Editing a nanobody against a Bacteroidota arsenate reductase

The chemical problem at this site was how to cover exposed leucines on a largely helical surface while accommodating the lysines, arginine and glutamates around them. Burying greasy side chains is usually favorable, but burying a charge without a partner is costly.

The target was an arsenate reductase from Bacteroidota: MEDKIYHLSTCDTNRKILAEVKPGKKVKQINIKENNISEEDLDYVAEQLGGYEQVFSRKAQKYRKLGLHERELSEQEIKQLILEEYTFLKRPVSIINGKAFAGYTKEMVEGLKAELHAKKK

The starting binder was this nanobody: QVQLVESGGGLVQAGGSLRLSCAASESTISGYSRGWFRQAPGPEREFVATIFPKNGFTYYRNSVKGRFTISRDNAKNTVYLQMNNMKPEDTAVYYCAAWRSIFGDLEGGFDYWGQGTQVTVSS

Numbering runs sequentially along each chain, without an antibody scheme. Every structure and binding outcome here was computed, and none was measured. Each mutant was compared with the baseline, the best design up to that point.

Tyrosine in place of the binder's Phe57 — predicted call: much worse. This CDR2 ring had rested against the target's Glu77, Gln80 and Leu81, and the mutant had no reliable docking pose. The added hydroxyl may have been hard to fit or solvate there.

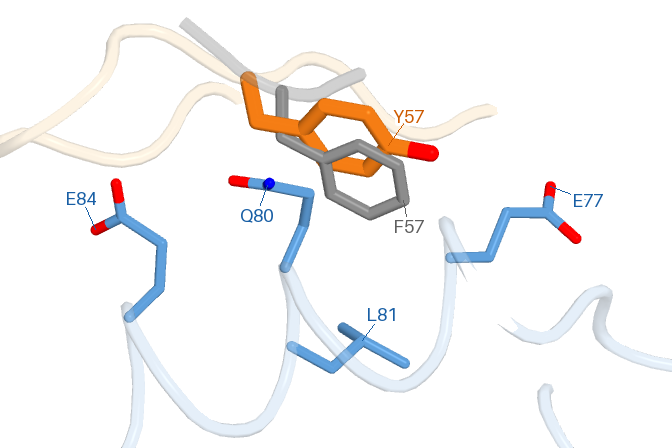
Tyrosine in place of Phe57 near target Glu77, Gln80, Leu81 and Glu84, with the old side chain gray, the new orange and the target's residues blue. Dashes in these pictures mark polar contacts in a single prediction; a bond that most other predictions lack is treated as absent in the text.

For predicted binding, serine in place of Phe52 (CDR2) with alanine in place of Gly108 (CDR3) was strongly detrimental. Phe52 had covered the target's Leu81, Glu84 and Glu85, while the Gly108 backbone hydrogen-bonded to target Lys65. No dependable pose emerged, and either edit could have been responsible.

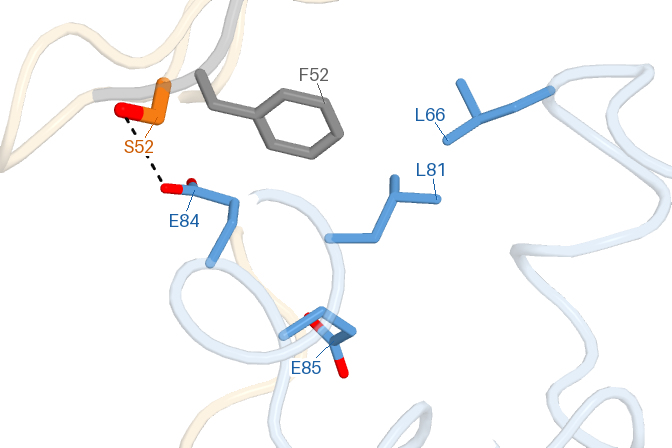
Serine in place of Phe52, near target Leu66, Leu81, Glu84 and Glu85.

With serine in place of Phe110 in CDR3, the modelled grip was looser than before. The ring had leaned on target Lys65, and without it the pose became uncertain. Serine was probably too small and polar to cover a lysine's hydrocarbon stem.

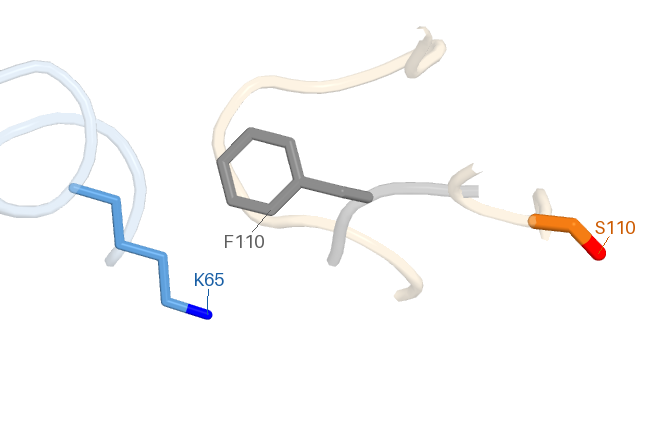
Serine in place of Phe110 near target Lys65, with the mutant laid onto the earlier pose.

Computed binding strength with tryptophan in place of Asn55 and glycine in place of Tyr59, both in CDR2, seemed lower than the baseline's. Tryptophan touched the target's Leu83 and Glu84 and kept a backbone hydrogen bond to Glu84, but lost asparagine's bond to Gln80. Glycine gave up tyrosine's packing against target Leu68, Arg71 and Leu73 and its hydrogen bond to Arg71. These losses apparently outweighed the gains.

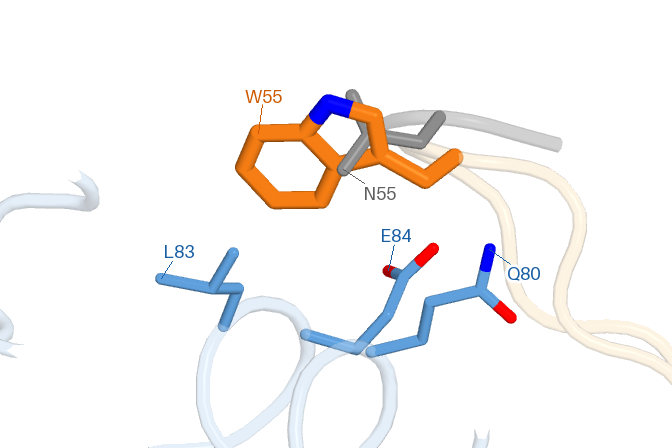
Tryptophan in place of Asn55, near target Gln80, Leu83 and Glu84.

Asparagine in place of Tyr59 — predicted call: better. The smaller amide kept contact with target Leu68 and the hydrogen bond to Arg71, and added one to the backbone of Leu66. Binder Phe52 also reached target Leu66 and Phe88. A closer fit plausibly compensated for the lost salt bridges from binder Arg61 to target Glu70 and binder Asp105 to target Lys33. This became the baseline.

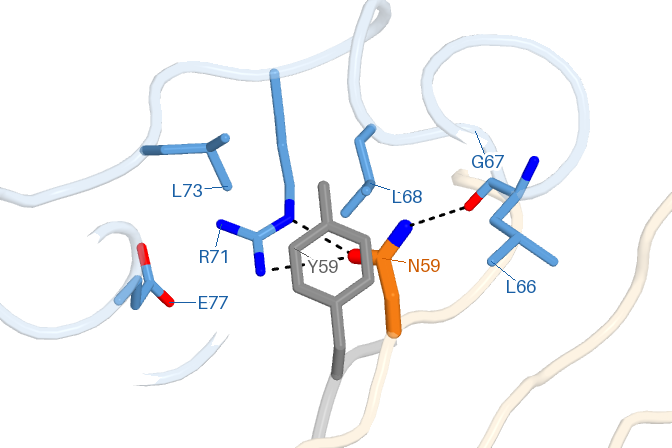
Asparagine in place of Tyr59, near target Leu66, Gly67, Leu68 and Arg71.

For modelled binding, alanine in place of Lys54 with tyrosine in place of Phe57 was strongly detrimental. Lys54, in CDR2, had hydrogen-bonded to the target's Leu83 backbone and lain against Glu84, beside Phe57's patch. The mutant could not be placed with confidence. Tyrosine had already done similar damage alone, so this revealed little about alanine.

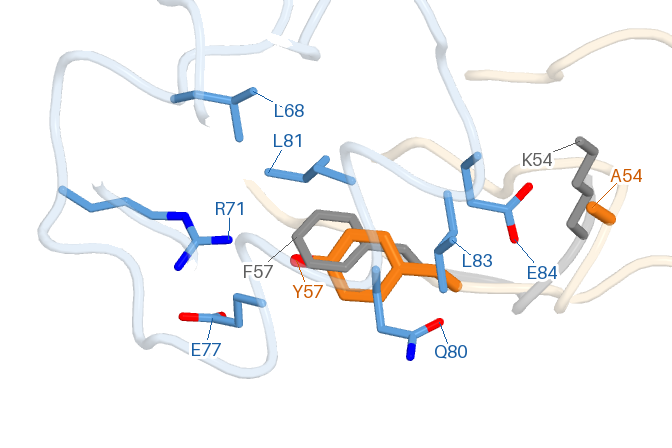
Alanine in place of Lys54 and tyrosine in place of Phe57, near target Glu77, Gln80, Leu81, Leu83 and Glu84.

With threonine in place of Phe52 and methionine in place of Trp99, the predicted grip was far looser. Phe52 had spanned the target's Leu66, Leu81, Glu84 and Phe88, and Trp99 in CDR3 had covered Lys62 and Leu66. No convincing pose remained. Stripping both rings from around Leu66 was a likely cause, though their shares could not be separated.

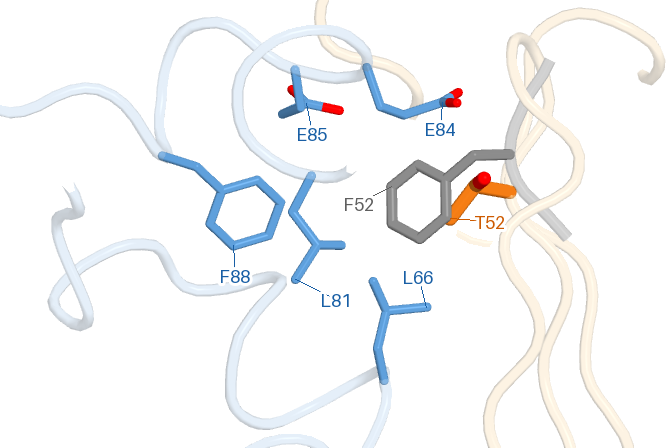
Threonine in place of Phe52, near target Leu66, Leu81, Glu84 and Phe88.

Predicted binding strength with serine in place of Phe103 and proline in place of Leu106 seemed higher than the baseline's. Phe103 had only grazed the target's Lys33 and Tyr86, and serine made no lasting contact. Proline brushed target Tyr86 and Thr87, losing leucine's backbone hydrogen bond to Gln61. The contacts did not explain the gain, though CDR3 may have adopted a more suitable shape. Both edits were carried forward.

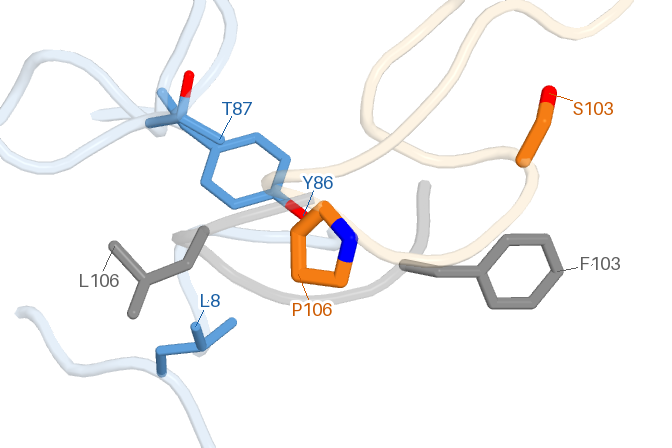
Serine in place of Phe103 and proline in place of Leu106 near target Leu8, Tyr86 and Thr87, with the old binder laid onto the new pose.

Aspartate in place of Gly109 — predicted call: worse. This CDR3 position kept its backbone hydrogen bond to target Lys62, so the contacts offered no explanation.

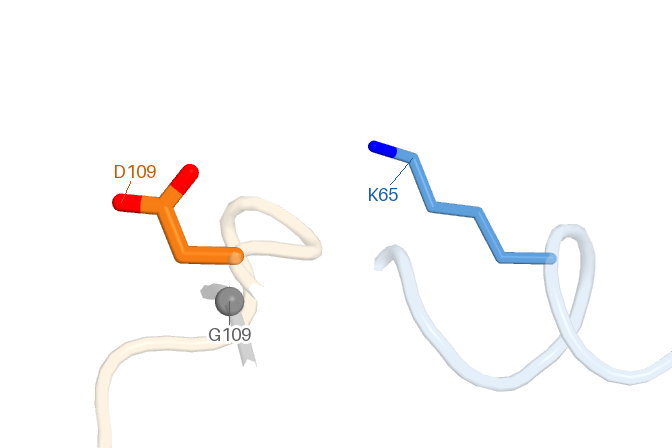
Aspartate in place of Gly109, near target Lys65.

For computed binding, histidine in place of Lys54 was neutral. It retained the packing and backbone bond with target Glu84, and traded the hydrogen bond to Leu83's backbone for another to Glu84. Lysine's charge therefore seemed dispensable, but the baseline stood.

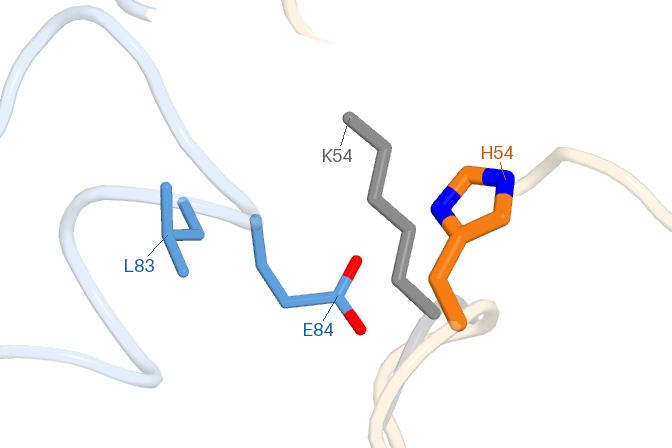
Histidine in place of Lys54, near target Leu83 and Glu84.

With glutamine in place of Glu107 and tyrosine in place of Gly108, the modelled grip was much looser. Both positions only skimmed the target before and after, around Gln61 and Lys65. However, binder Gly109 and Phe110 lost their hold on target Lys62, suggesting that the pair had disturbed CDR3.

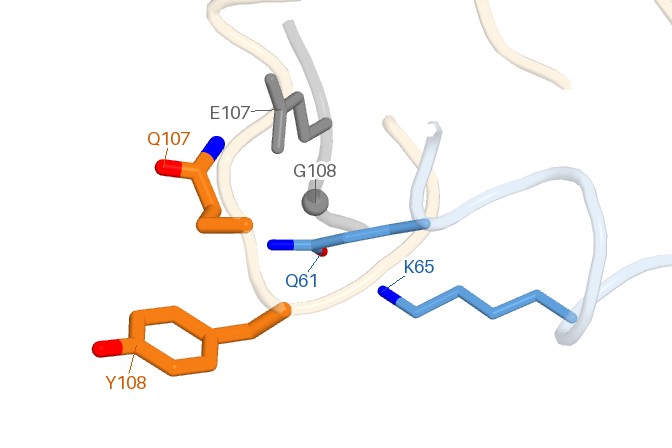
Glutamine in place of Glu107 and tyrosine in place of Gly108 near target Gln61 and Lys65, with the old binder laid onto the new pose.

Expected binding strength with glycine in place of Ile102 seemed higher than the baseline's. Isoleucine had hardly reached the target's Lys33 and Tyr86, whereas glycine's backbone hydrogen-bonded to Glu85. Binder Ser101 gained a bond to the target's Tyr86 backbone, and the Ser103 backbone gained one to target Lys62. Removing a branched side chain probably let CDR3 settle closer, and the edit was kept.

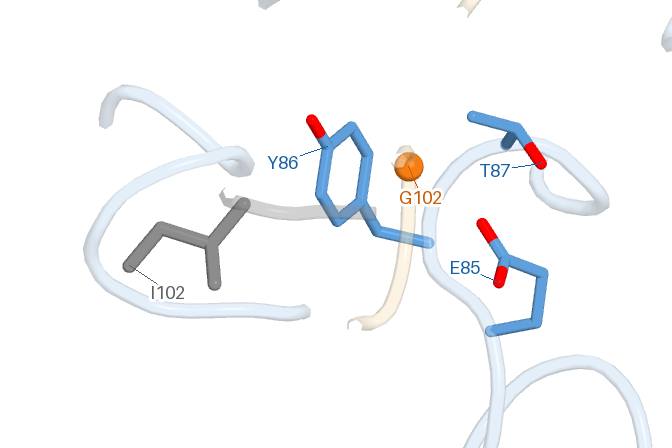
Glycine in place of Ile102 near target Glu85, Tyr86 and Thr87, with the old binder laid onto the new pose.

Tyrosine in place of Glu107 — predicted call: no difference. Both residues bonded to target Lys65 through their backbone, which may be why the side chain mattered little. Glutamate stayed.

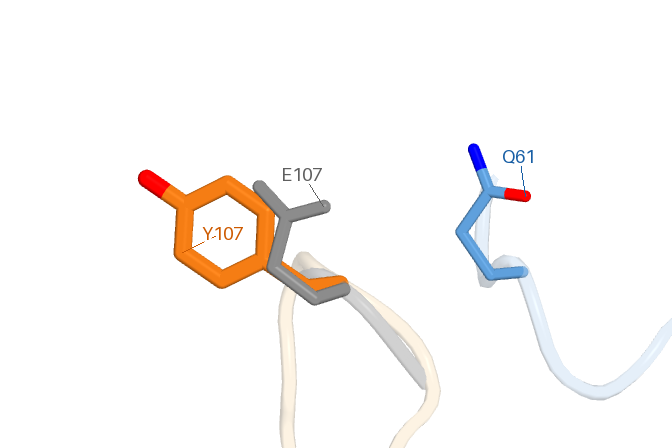
Tyrosine in place of Glu107, near target Gln61.

For predicted binding, proline in place of Asn59 with threonine in place of Trp99 was severely detrimental, and left no trustworthy pose. Proline could not reproduce the amide's hydrogen bonds to target Leu66 and Arg71, and threonine offered little surface to cover Lys62 and Leu66. Either loss might have sufficed.

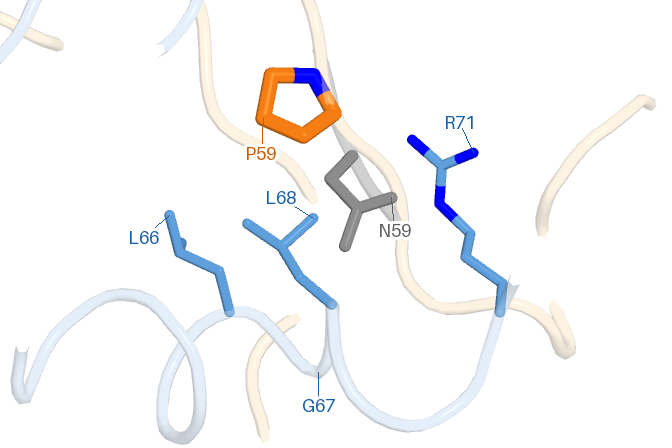
Proline in place of Asn59, near target Leu66, Gly67, Leu68 and Arg71.

With asparagine in place of Ser101 and tryptophan in place of Phe110, the computed grip was far looser. Serine's bonds to target Glu85 and Tyr86 gave way to one with the Glu84 backbone. Tryptophan held none of phenylalanine's contacts with target Lys62, Lys65 and Leu66, and binder Gly108 and Gly109 lost their backbone bonds. One or both larger residues perhaps pushed CDR3 out of position.

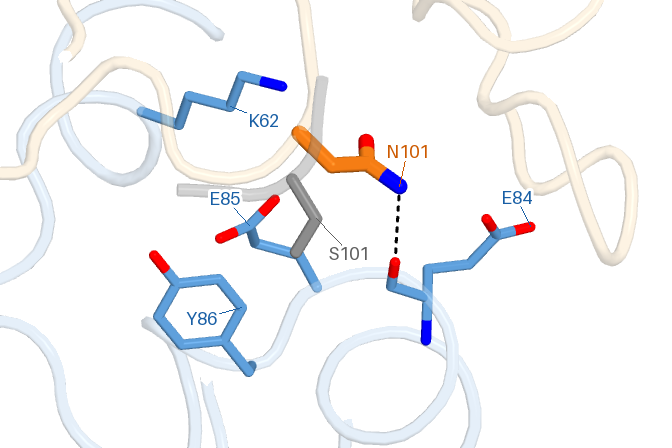
Asparagine in place of Ser101, near target Lys62, Glu84, Glu85 and Tyr86.

Modelled binding strength with tyrosine in place of Asp105 seemed level with the baseline. Aspartate had touched target Thr87. Tyrosine also reached Leu8, Ala60 and Arg91, hydrogen-bonding to the arginine. The extra contact brought no evident benefit, and the edit was dropped.

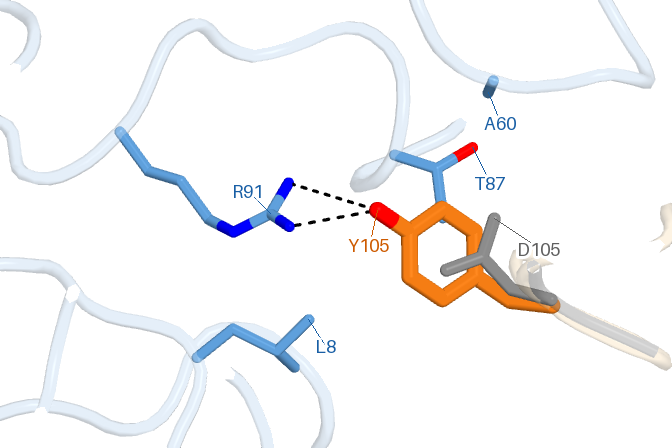
Tyrosine in place of Asp105, near target Leu8, Ala60, Thr87 and Arg91.

Aspartate in place of Gly102 with arginine in place of Gly109 — predicted call: much worse. Arginine kept the backbone bond to target Lys62. Aspartate lay against target Tyr86 but lost glycine's bond to Glu85, and binder Ser101 lost its bonds to both. Crowding or repulsion near Glu85 was plausible, although arginine could have contributed.

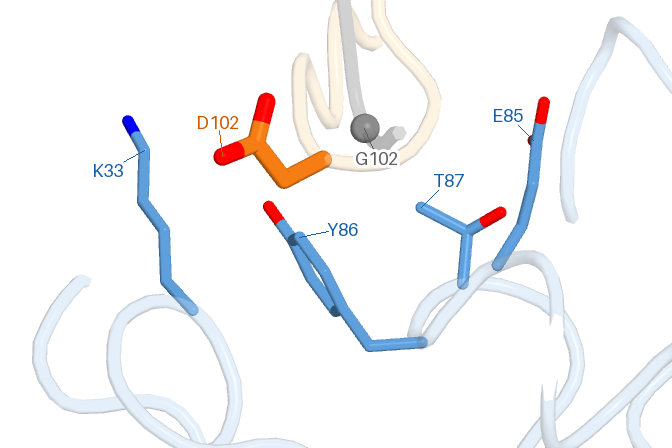
Aspartate in place of Gly102, near target Lys33, Glu85, Tyr86 and Thr87.

For expected binding, glutamate in place of Gly109 was neutral, and it was not kept. The backbone bond to target Lys62 survived, while binder Asp105 slipped off target Thr87. Position 109 could thus accept an acidic side chain, at least in this baseline, leaving aspartate's earlier cost unexplained.

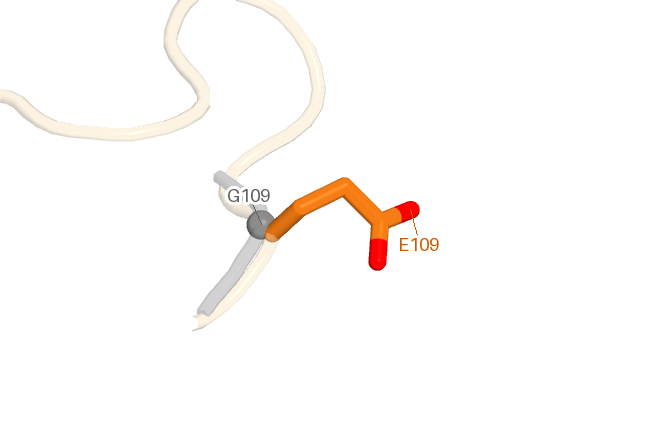
Glutamate in place of Gly109, with no target residue close enough to be drawn.

The best design carried asparagine in place of Tyr59, glycine in place of Ile102, serine in place of Phe103 and proline in place of Leu106. It had a confidently modelled interface and was predicted to bind far better than the start.

Its sequence was: QVQLVESGGGLVQAGGSLRLSCAASESTISGYSRGWFRQAPGPEREFVATIFPKNGFTNYRNSVKGRFTISRDNAKNTVYLQMNNMKPEDTAVYYCAAWRSGSGDPEGGFDYWGQGTQVTVSS

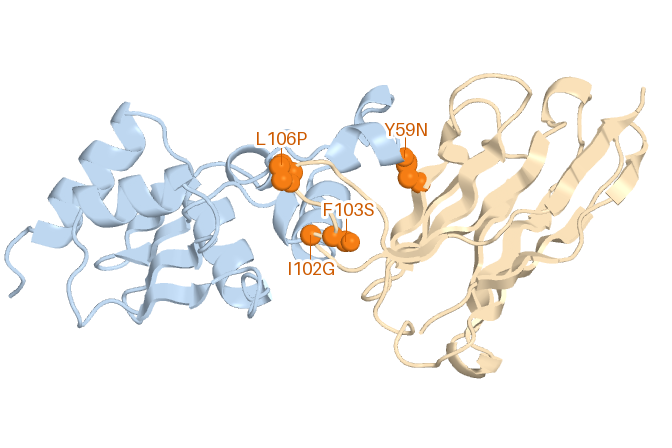
The final complex, with the target pale blue, the binder pale orange and the changed side chains as orange spheres.

Overall, the predictions favored aromatic cover for the target's leucines and lysine stems: binder Phe47, Phe52, Trp99 and Phe110 around Leu66, and Phe57 against Leu81. Edits at 57 and 110 were tested singly, while the evidence for 52 and 99 came from paired edits. Position 59 favored a compact amide reaching both the target's Leu66 backbone and Arg71.

The charged surroundings were held mainly by hydrogen bonds, many from the binder's backbone: positions 54 to 56 to target Glu84, Ser101 and Gly102 to Glu85, and Ser103 and positions 107 to 109 to Lys62 and Lys65. The predictions favored small residues at 101 to 103 along with Pro106, and tolerated histidine at 54 and tyrosine at 105 or 107. They argued against tyrosine at 57, shrinking the central aromatics, aspartate at 109 and, less certainly, enlarging positions 101, 102, 108 or 110.